User: The target is a Schumannella protein of the 4'-phosphopantetheinyl transferase superfamily, possibly just one domain: MDALRELDTPDGVRVVVIAAADDPAERRERARAAARELVAELADVRAGSVILDTSCAFCGGDHGRPTALVISATAALPAAVSISHAGDLTVVAASLRERAIGVDAELRVTRPDRVEAIGKIAPGRGEPMLRWTRIEAVLKGDGRGLRVDPRHVVFSPLPRQTARARIQVPGSSPGPAWRLFDLDDEELFVSLAVPDGD

The starting binder is an antibody Fv: VH: QVQLQQSGAEVKKPGESLKISCEASGYDITKGVIGWVRQMPGKGLEWMGIIALALLVSRYSPPFQGQVTITADRSITTAYLEWSSLKASDTAMYYCARLEYGPLSITLDPWGQGTLVTVSS VL: DIQMTQSPDSLAVSLGERATINCESSQTSLGKYNGKDYLAWYQQKPGQPPKLLISWATTRASGVPDRFSGSGSGTSFTLTISSLQAEDVAVYYCQQLKLEPSTFGQGTRLEIK

Computed backbone of the complex, before any changes:
């Protein structure tokens, strides 16, 4: 795998940054190949033992939230993956330990009108782009992404670049808890969401 | 609790087709894994293959590749083992089992009660 | 594929005595990222389906008596019955459940002497 760098992550999750291709189809295939390789390394198997499922839950098209399965004739293990593109970079996350994960990335340097637009969609204190990557990471982990109002992702801050989050849809029970990690990177805001068992 | 119920014993002739079933109940195993194990009369356990229910993907041990087909119907949480043309050497007990695999467990548990298949003229 | 070899093929032990069954794997059972041995032991009594005894090389399954214990690591494993009971007459199998395909061990028949 030709990763540019690997980010410091909590135990049980790996996150890498790769160069994104200009062509959208090639970019998608590079990201999927990197996801398969990362899962294969975590599971100590060959990449051929890893199946990605990218089918959309709503239409069946090849644009759904990815999930992974490590499979052989005598064993199978689901693996969580998440992919985010930002500029000419792609961020790929994988875990064998977690049942679901979400990762999202945004360029630290971006157009002011994009920052303003994001601030309107995800109002709150602090850096709008970081807040947005946290929201997106939670939505990707949950698997309902674009179907959930971003304003329904509620945060409780924690020390050391972490937070707790839930999806709180009015009139429904609160969603499961997520633990958020802001991963250090010089070019990107990167947020990682993992299930918070309590 | 999870239970695996297999279809009943079969007496068949060489060349006939057969499909036996393993129905899972008592737990949400729609993302689970079902394995099939053969035990020939007086012999040990032979791993045949698995099906991962989430993607309906099957994998086979080499001696069984191309010899049987493992399928499933997620809507009734049932796995199947199928022969297109039985041979006398297919006479055996066939078990299904749930493969539980993850950070807390690596097991074949529970096992079905077994399906005896007898193939003779 | 990973080959599992048991020894002995059969064993006769007096009631109340210690029975020891060995299992060798052609490749390590040790998980790179969790540090645990992906090794299980099964018991099959006459006329019954197999039953899980030990997972993770050493962890007794629910309802398994204390006289059963598993030990070993890497490629070499042992099942011990500290005080044999009449109901322990069975065939015992080991298997590695690490992600590379493996076989069951050929089985060890345990009988009362």

Where does it sit?

Expert: Mainly on the target's Ile71 to Leu77 stretch, with further contacts around Asp44 and Ile51. Numbering runs sequentially along each chain. All structures and outcomes here come from prediction rather than measurement, so real binding may differ.

User: The best design so far is our reference. Step one combines VH p.Arg59Glu and p.Leu99Met with VL p.Lys32Tyr and p.Leu99Tyr. Arg59 touches target Ile71 and Ser72, VH Leu99 touches Ala75, and VL Leu99 touches Val45, Ser72, Ala75 and Leu77. Does the variant hold on as well?

Expert: No, its predicted hold is far weaker. It has no reliable placement, so contacts cannot explain why.

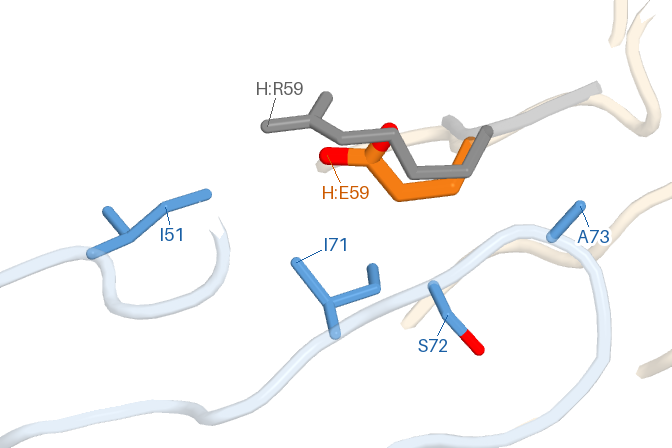
VH p.Arg59Glu overlaid on the earlier pose near Ile71 and Ser72, with the old side chain gray, the new orange and the target blue. These views use one predicted model apiece and draw its polar contacts as dashes; the text follows the consensus of the predictions, so the two can differ.

User: Evaluate VH p.Val33Asp, p.Ala52Pro and p.Arg59Tyr. Val33 rests on target Ala76, Ala52 grazes Leu69 and Ile71, and Arg59 is as before.

Expert: A far worse predicted binder, again without a trustworthy pose. Aspartate may suit this nonpolar patch poorly, but no swap is isolated.

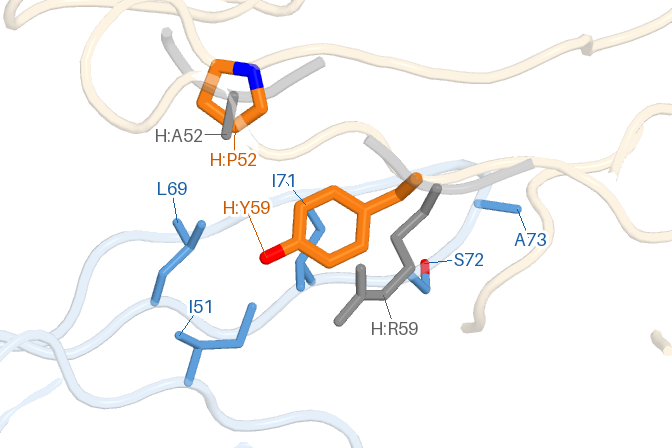
VH p.Arg59Tyr and p.Ala52Pro overlaid on the earlier pose near Leu69 and Ile71.

User: Would you expect VH p.Glu100Gly, p.Leu104Asp and p.Ile106Gln with VL p.Pro101Glu to loosen the hold? Only Pro101 touches the target, lightly, at Thr74.

Expert: No, the predicted hold tightens, making this the reference. Gly100 brushes target Ala76, and backbone hydrogen bonds form from VH Gly102 to Ala76 and VL Lys98 to Thr74. Glycine may let the VH loop settle closer.

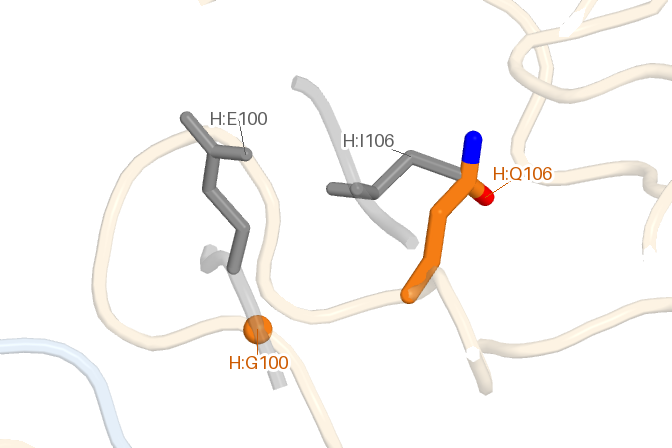
VH p.Ile106Gln and p.Glu100Gly, with no target residue close enough to draw.

User: Next are VH p.Val57Leu and p.Leu99Gly with VL p.Leu99Gly. Val57 contacts target Ile51 and Ile71, and VH Leu99 grazes Thr74 and Ala75. VL Leu99 contacts Val45 and Leu77 and bonds to Ser72 and Thr74. Does it hold as well?

Expert: Yes, and far better in the prediction, so all three carry forward. Leu57 keeps only Ile51, but VL Gly99 pairs backbones with target Ala73, as VH Gly100 does with Thr74. Removing bulk probably lets the main chains meet.

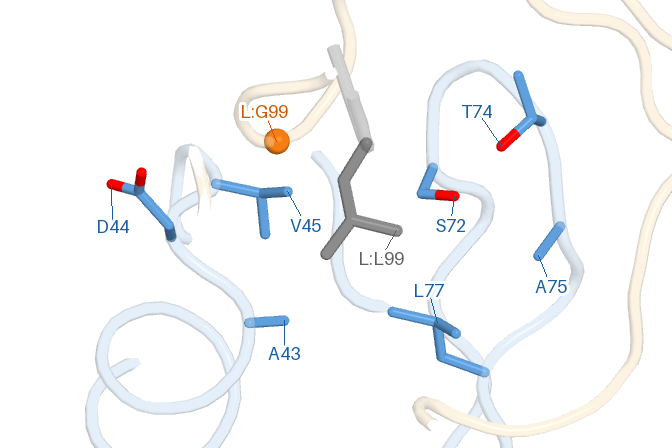
VL p.Leu99Gly near target Val45, Ser72 and Leu77.

User: Better, worse or equivalent: VH p.Ala52Leu, p.Leu57Met and p.Gln106Asn with VL p.Asn34Tyr? Ala52 touches target Ile71, Leu57 touches Ile51, Gln106 contacts Ser72, Thr74, Ala75 and Leu77, and Asn34 bonds to Arg97.

Expert: Predicted better, and the new reference. Asn106 loses its contacts, but Met57 spans both isoleucines, while Tyr34 lies against Leu96 and bonds to its backbone and Pro78's. Wider nonpolar coverage may contribute.

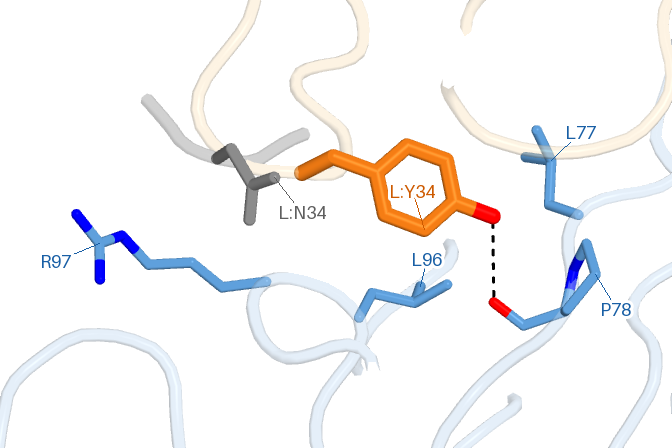
VL p.Asn34Tyr near target Pro78 and Leu96, the old binder overlaid on the new pose.

User: Would VH p.Met57Phe with VL p.Tyr34Phe, p.Gly99Lys and p.Glu100Gly loosen it? Met57 and Tyr34 sit as described, Gly99 bonds to target Ser72 and Ala73, and Glu100 contacts Val45, Arg46 and Ser49.

Expert: Yes, the predicted hold loosens greatly. Lys99 pairs with target Asp44, but Glu100's salt bridge to Arg46 disappears, along with Tyr34's hydrogen bonds. The new charge pair apparently cannot compensate.

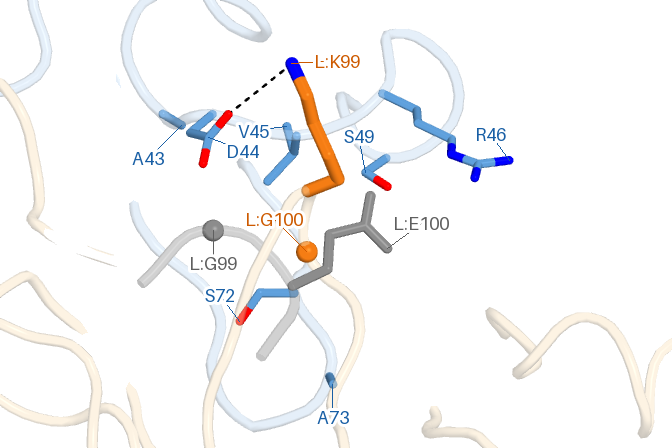
VL p.Glu100Gly and p.Gly99Lys near target Asp44 and Arg46.

User: Does it hold as well with VH p.Arg59Leu and VL p.Gly99Glu? Arg59 touches target Ile71 and bonds to Gly48 and Ser49, though it lies near positive Arg46. Gly99 still bonds to Ser72 and Ala73.

Expert: No, far less well, as modelled. Leu59 keeps only Ile71, and Glu99 gains Val45 but drops Ser72. The lost hydrogen bonds may outweigh any relief from charge repulsion.

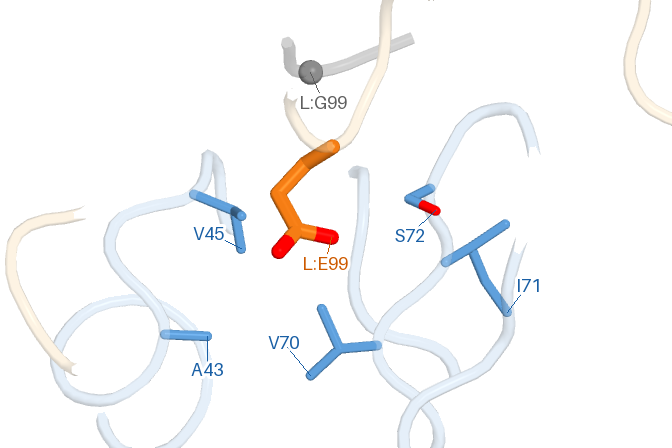
VL p.Gly99Glu near target Val45 and Ser72, the old binder overlaid on the new pose.

User: Evaluate VL p.Tyr34Asn, p.Leu97Phe and p.Glu100Asp. Leu97 covers target Ser72 to Thr74, Tyr34 meets Pro78 and Leu96, and Glu100 reaches Val45, Arg46 and Ser49.

Expert: A worse predicted binder. Asn34 touches Leu96 and Arg97 without hydrogen bonds, Phe97 keeps only Thr74, and Asp100 only the salt bridge. Aspartate may be too short for the rest.

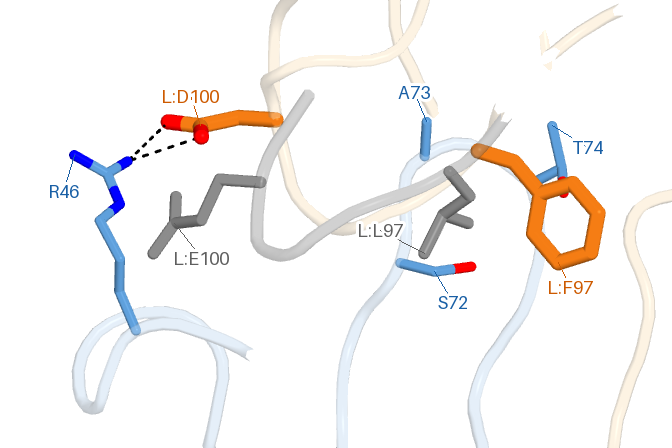
VL p.Glu100Asp and p.Leu97Phe near target Arg46 and Thr74, the old binder overlaid on the new pose.

User: Would you expect VH p.Leu108Phe and VL p.Gly35Lys to loosen it? Leu108 rests on target Thr74, and Gly35 skims Arg97.

Expert: No, the predicted hold tightens, and this becomes the reference. Phe108 stays on Thr74, while Lys35 has no lasting contact. The pose shifts, bringing VH Leu52 onto target Leu69 and Ala76. The larger ring might reseat the binder, but the cause is unclear.

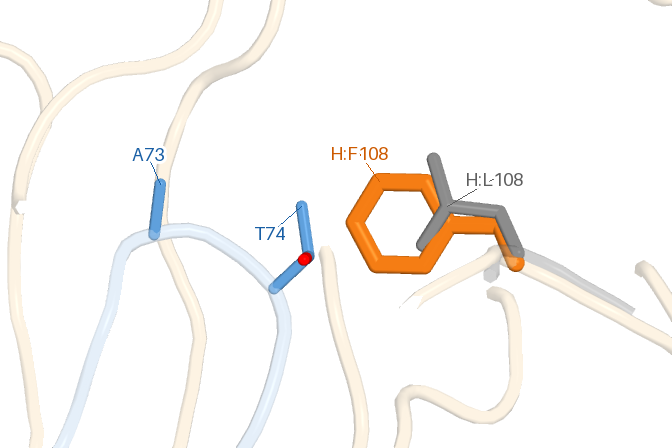
VH p.Leu108Phe near target Ala73 and Thr74, the old binder overlaid on the new pose.

User: Does the hold survive VH p.Lys31Glu and p.Met57Ala with VL p.Tyr34Asn? Lys31 has no regular contact, Met57 spans target Ile51 and Ile71, and Tyr34 now meets Gly12, Leu42 and Arg97.

Expert: Yes, it is predicted to hold about as well, and the reference stays. Ala57 only grazes Ile71, and Asn34 grazes Asp44, suggesting neither large side chain is essential in this pose.

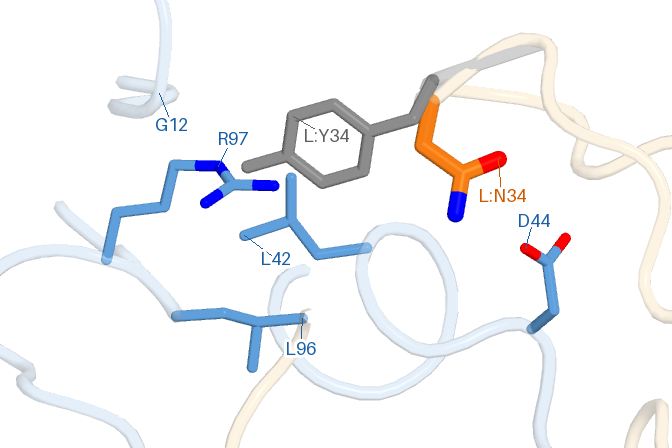
VL p.Tyr34Asn near target Gly12, Leu42, Asp44 and Arg97.

User: Evaluate VH p.Ile50Gln, p.Leu52Pro and p.Arg59Asn with VL p.Tyr38Phe. Ile50 covers target Ile71 and Ala73 to Ala75, Leu52 touches Leu69 and Ala76, Arg59 bonds to Ile71's backbone, and Tyr38 to Asp44.

Expert: Far worse, by prediction. Gln50 bonds to Ser72 but covers only Ala73, Pro52 moves to Ile71, and Asn59 and Phe38 lose contact. Reduced nonpolar packing and the missing hydroxyl could both matter.

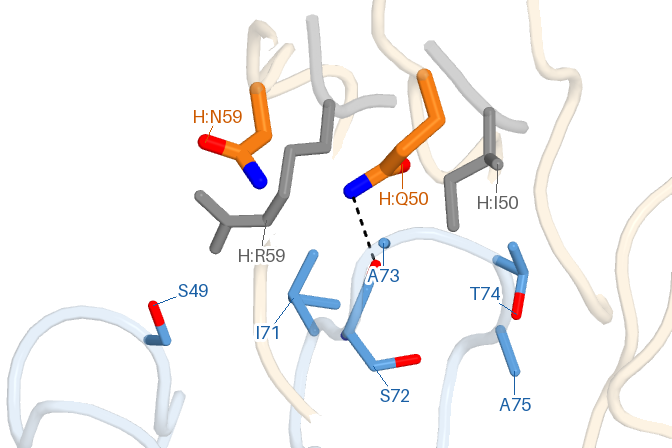
VH p.Ile50Gln and p.Arg59Asn near target Ile71 to Ala75.

User: Would VH p.Tyr101Phe and p.Asn106Thr loosen it? Tyr101 lies on target Ala76 and Pro78, and Asn106 has a backbone bond to Thr74.

Expert: No, the expected hold is essentially unchanged, as is the reference. Those contacts persist, probably because they need only the ring and main chain.

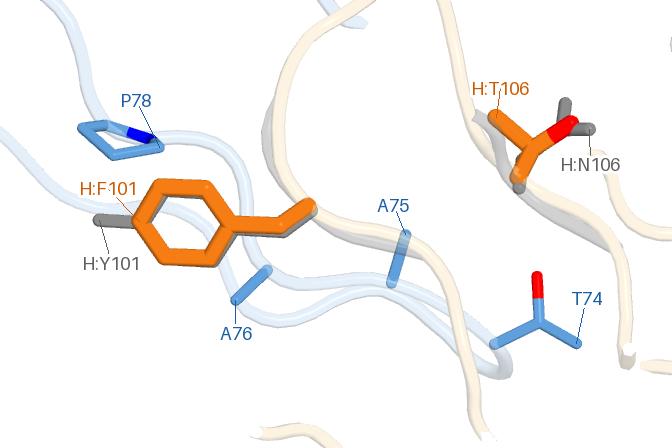
VH p.Tyr101Phe and p.Asn106Thr near target Thr74, Ala76 and Pro78.

User: Does it hold as well with VH p.Ser105Leu and p.Asn106Thr plus VL p.Gly31Asn and p.Gly99Asn? Ser105 brushes target Ala75, Gly31 brushes Asp44, Asn106 bonds to Thr74, and Gly99 to Ala73.

Expert: No, the predicted hold is weaker. Both new asparagines bond to target Asp44, while VL Lys32 and Tyr38 lose it. They may simply displace better partners.

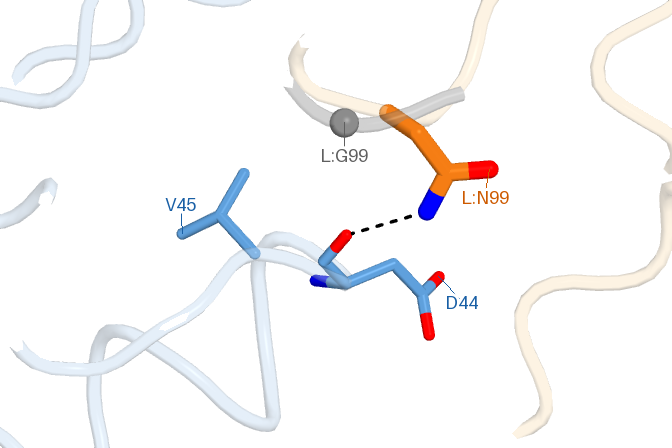
VL p.Gly99Asn near target Asp44 and Val45.

User: Evaluate VH p.Leu55Ala, p.Tyr101Ile and p.Ser105Trp with VL p.Tyr33Phe. Leu55 grazes target Leu69, Ser105 grazes Ala75, Tyr101 covers Ala76 and Pro78, and Tyr33 meets Arg14 and Leu42.

Expert: A worse predicted binder. Trp105 settles on Ala75 and Phe33 adds Gly12, but Ala55 loses contact and Ile101 scarcely reaches its partners. Since phenylalanine is tolerated at VH 101, losing the ring is a plausible cause.

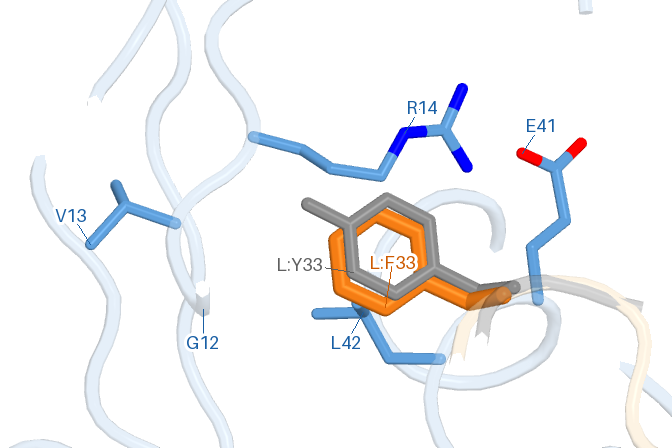
VL p.Tyr33Phe near target Gly12, Arg14 and Leu42.

User: Which design is best overall?

Expert: The one from step nine, which includes the swaps from steps three, four and five and is predicted to bind far better than the start: VH: QVQLQQSGAEVKKPGESLKISCEASGYDITKGVIGWVRQMPGKGLEWMGIILLALLMSRYSPPFQGQVTITADRSITTAYLEWSSLKASDTAMYYCARGGYGPDSNTFDPWGQGTLVTVSS VL: DIQMTQSPDSLAVSLGERATINCESSQTSLGKYYKKDYLAWYQQKPGQPPKLLISWATTRASGVPDRFSGSGSGTSFTLTISSLQAEDVAVYYCQQLKGEESTFGQGTRLEIK

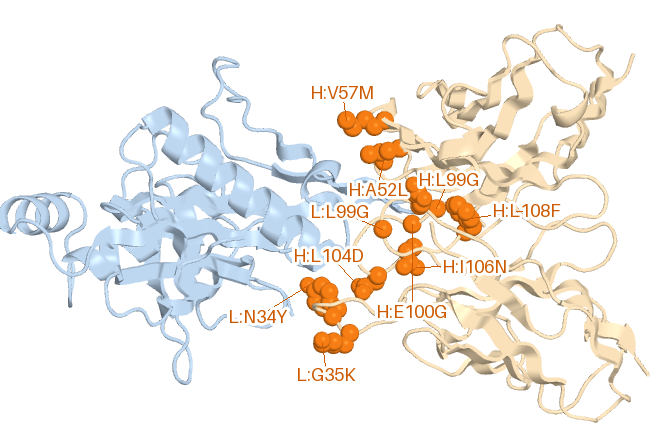
The final complex, with the target pale blue, the binder pale orange and changed side chains as orange spheres.

User: What does this target want from a binder?

Expert: The predictions favor close backbone pairing with target Ala73, Thr74 and Ala76, through glycines at VL 99 and VH 100 and 102. Around that, they favor nonpolar side chains at VH 50, 52 and 108, and an aromatic ring at VH 101. At the edges, VL Glu100 pairs with target Arg46, VH Asp104 with Arg97, and VL Tyr38 with Asp44. VH 57 and VL 34 appear more forgiving.

The predictions argue against replacing VH Arg59, enlarging VL Gly99 or shortening VL Glu100. Those swaps always come with others, so their individual costs remain uncertain.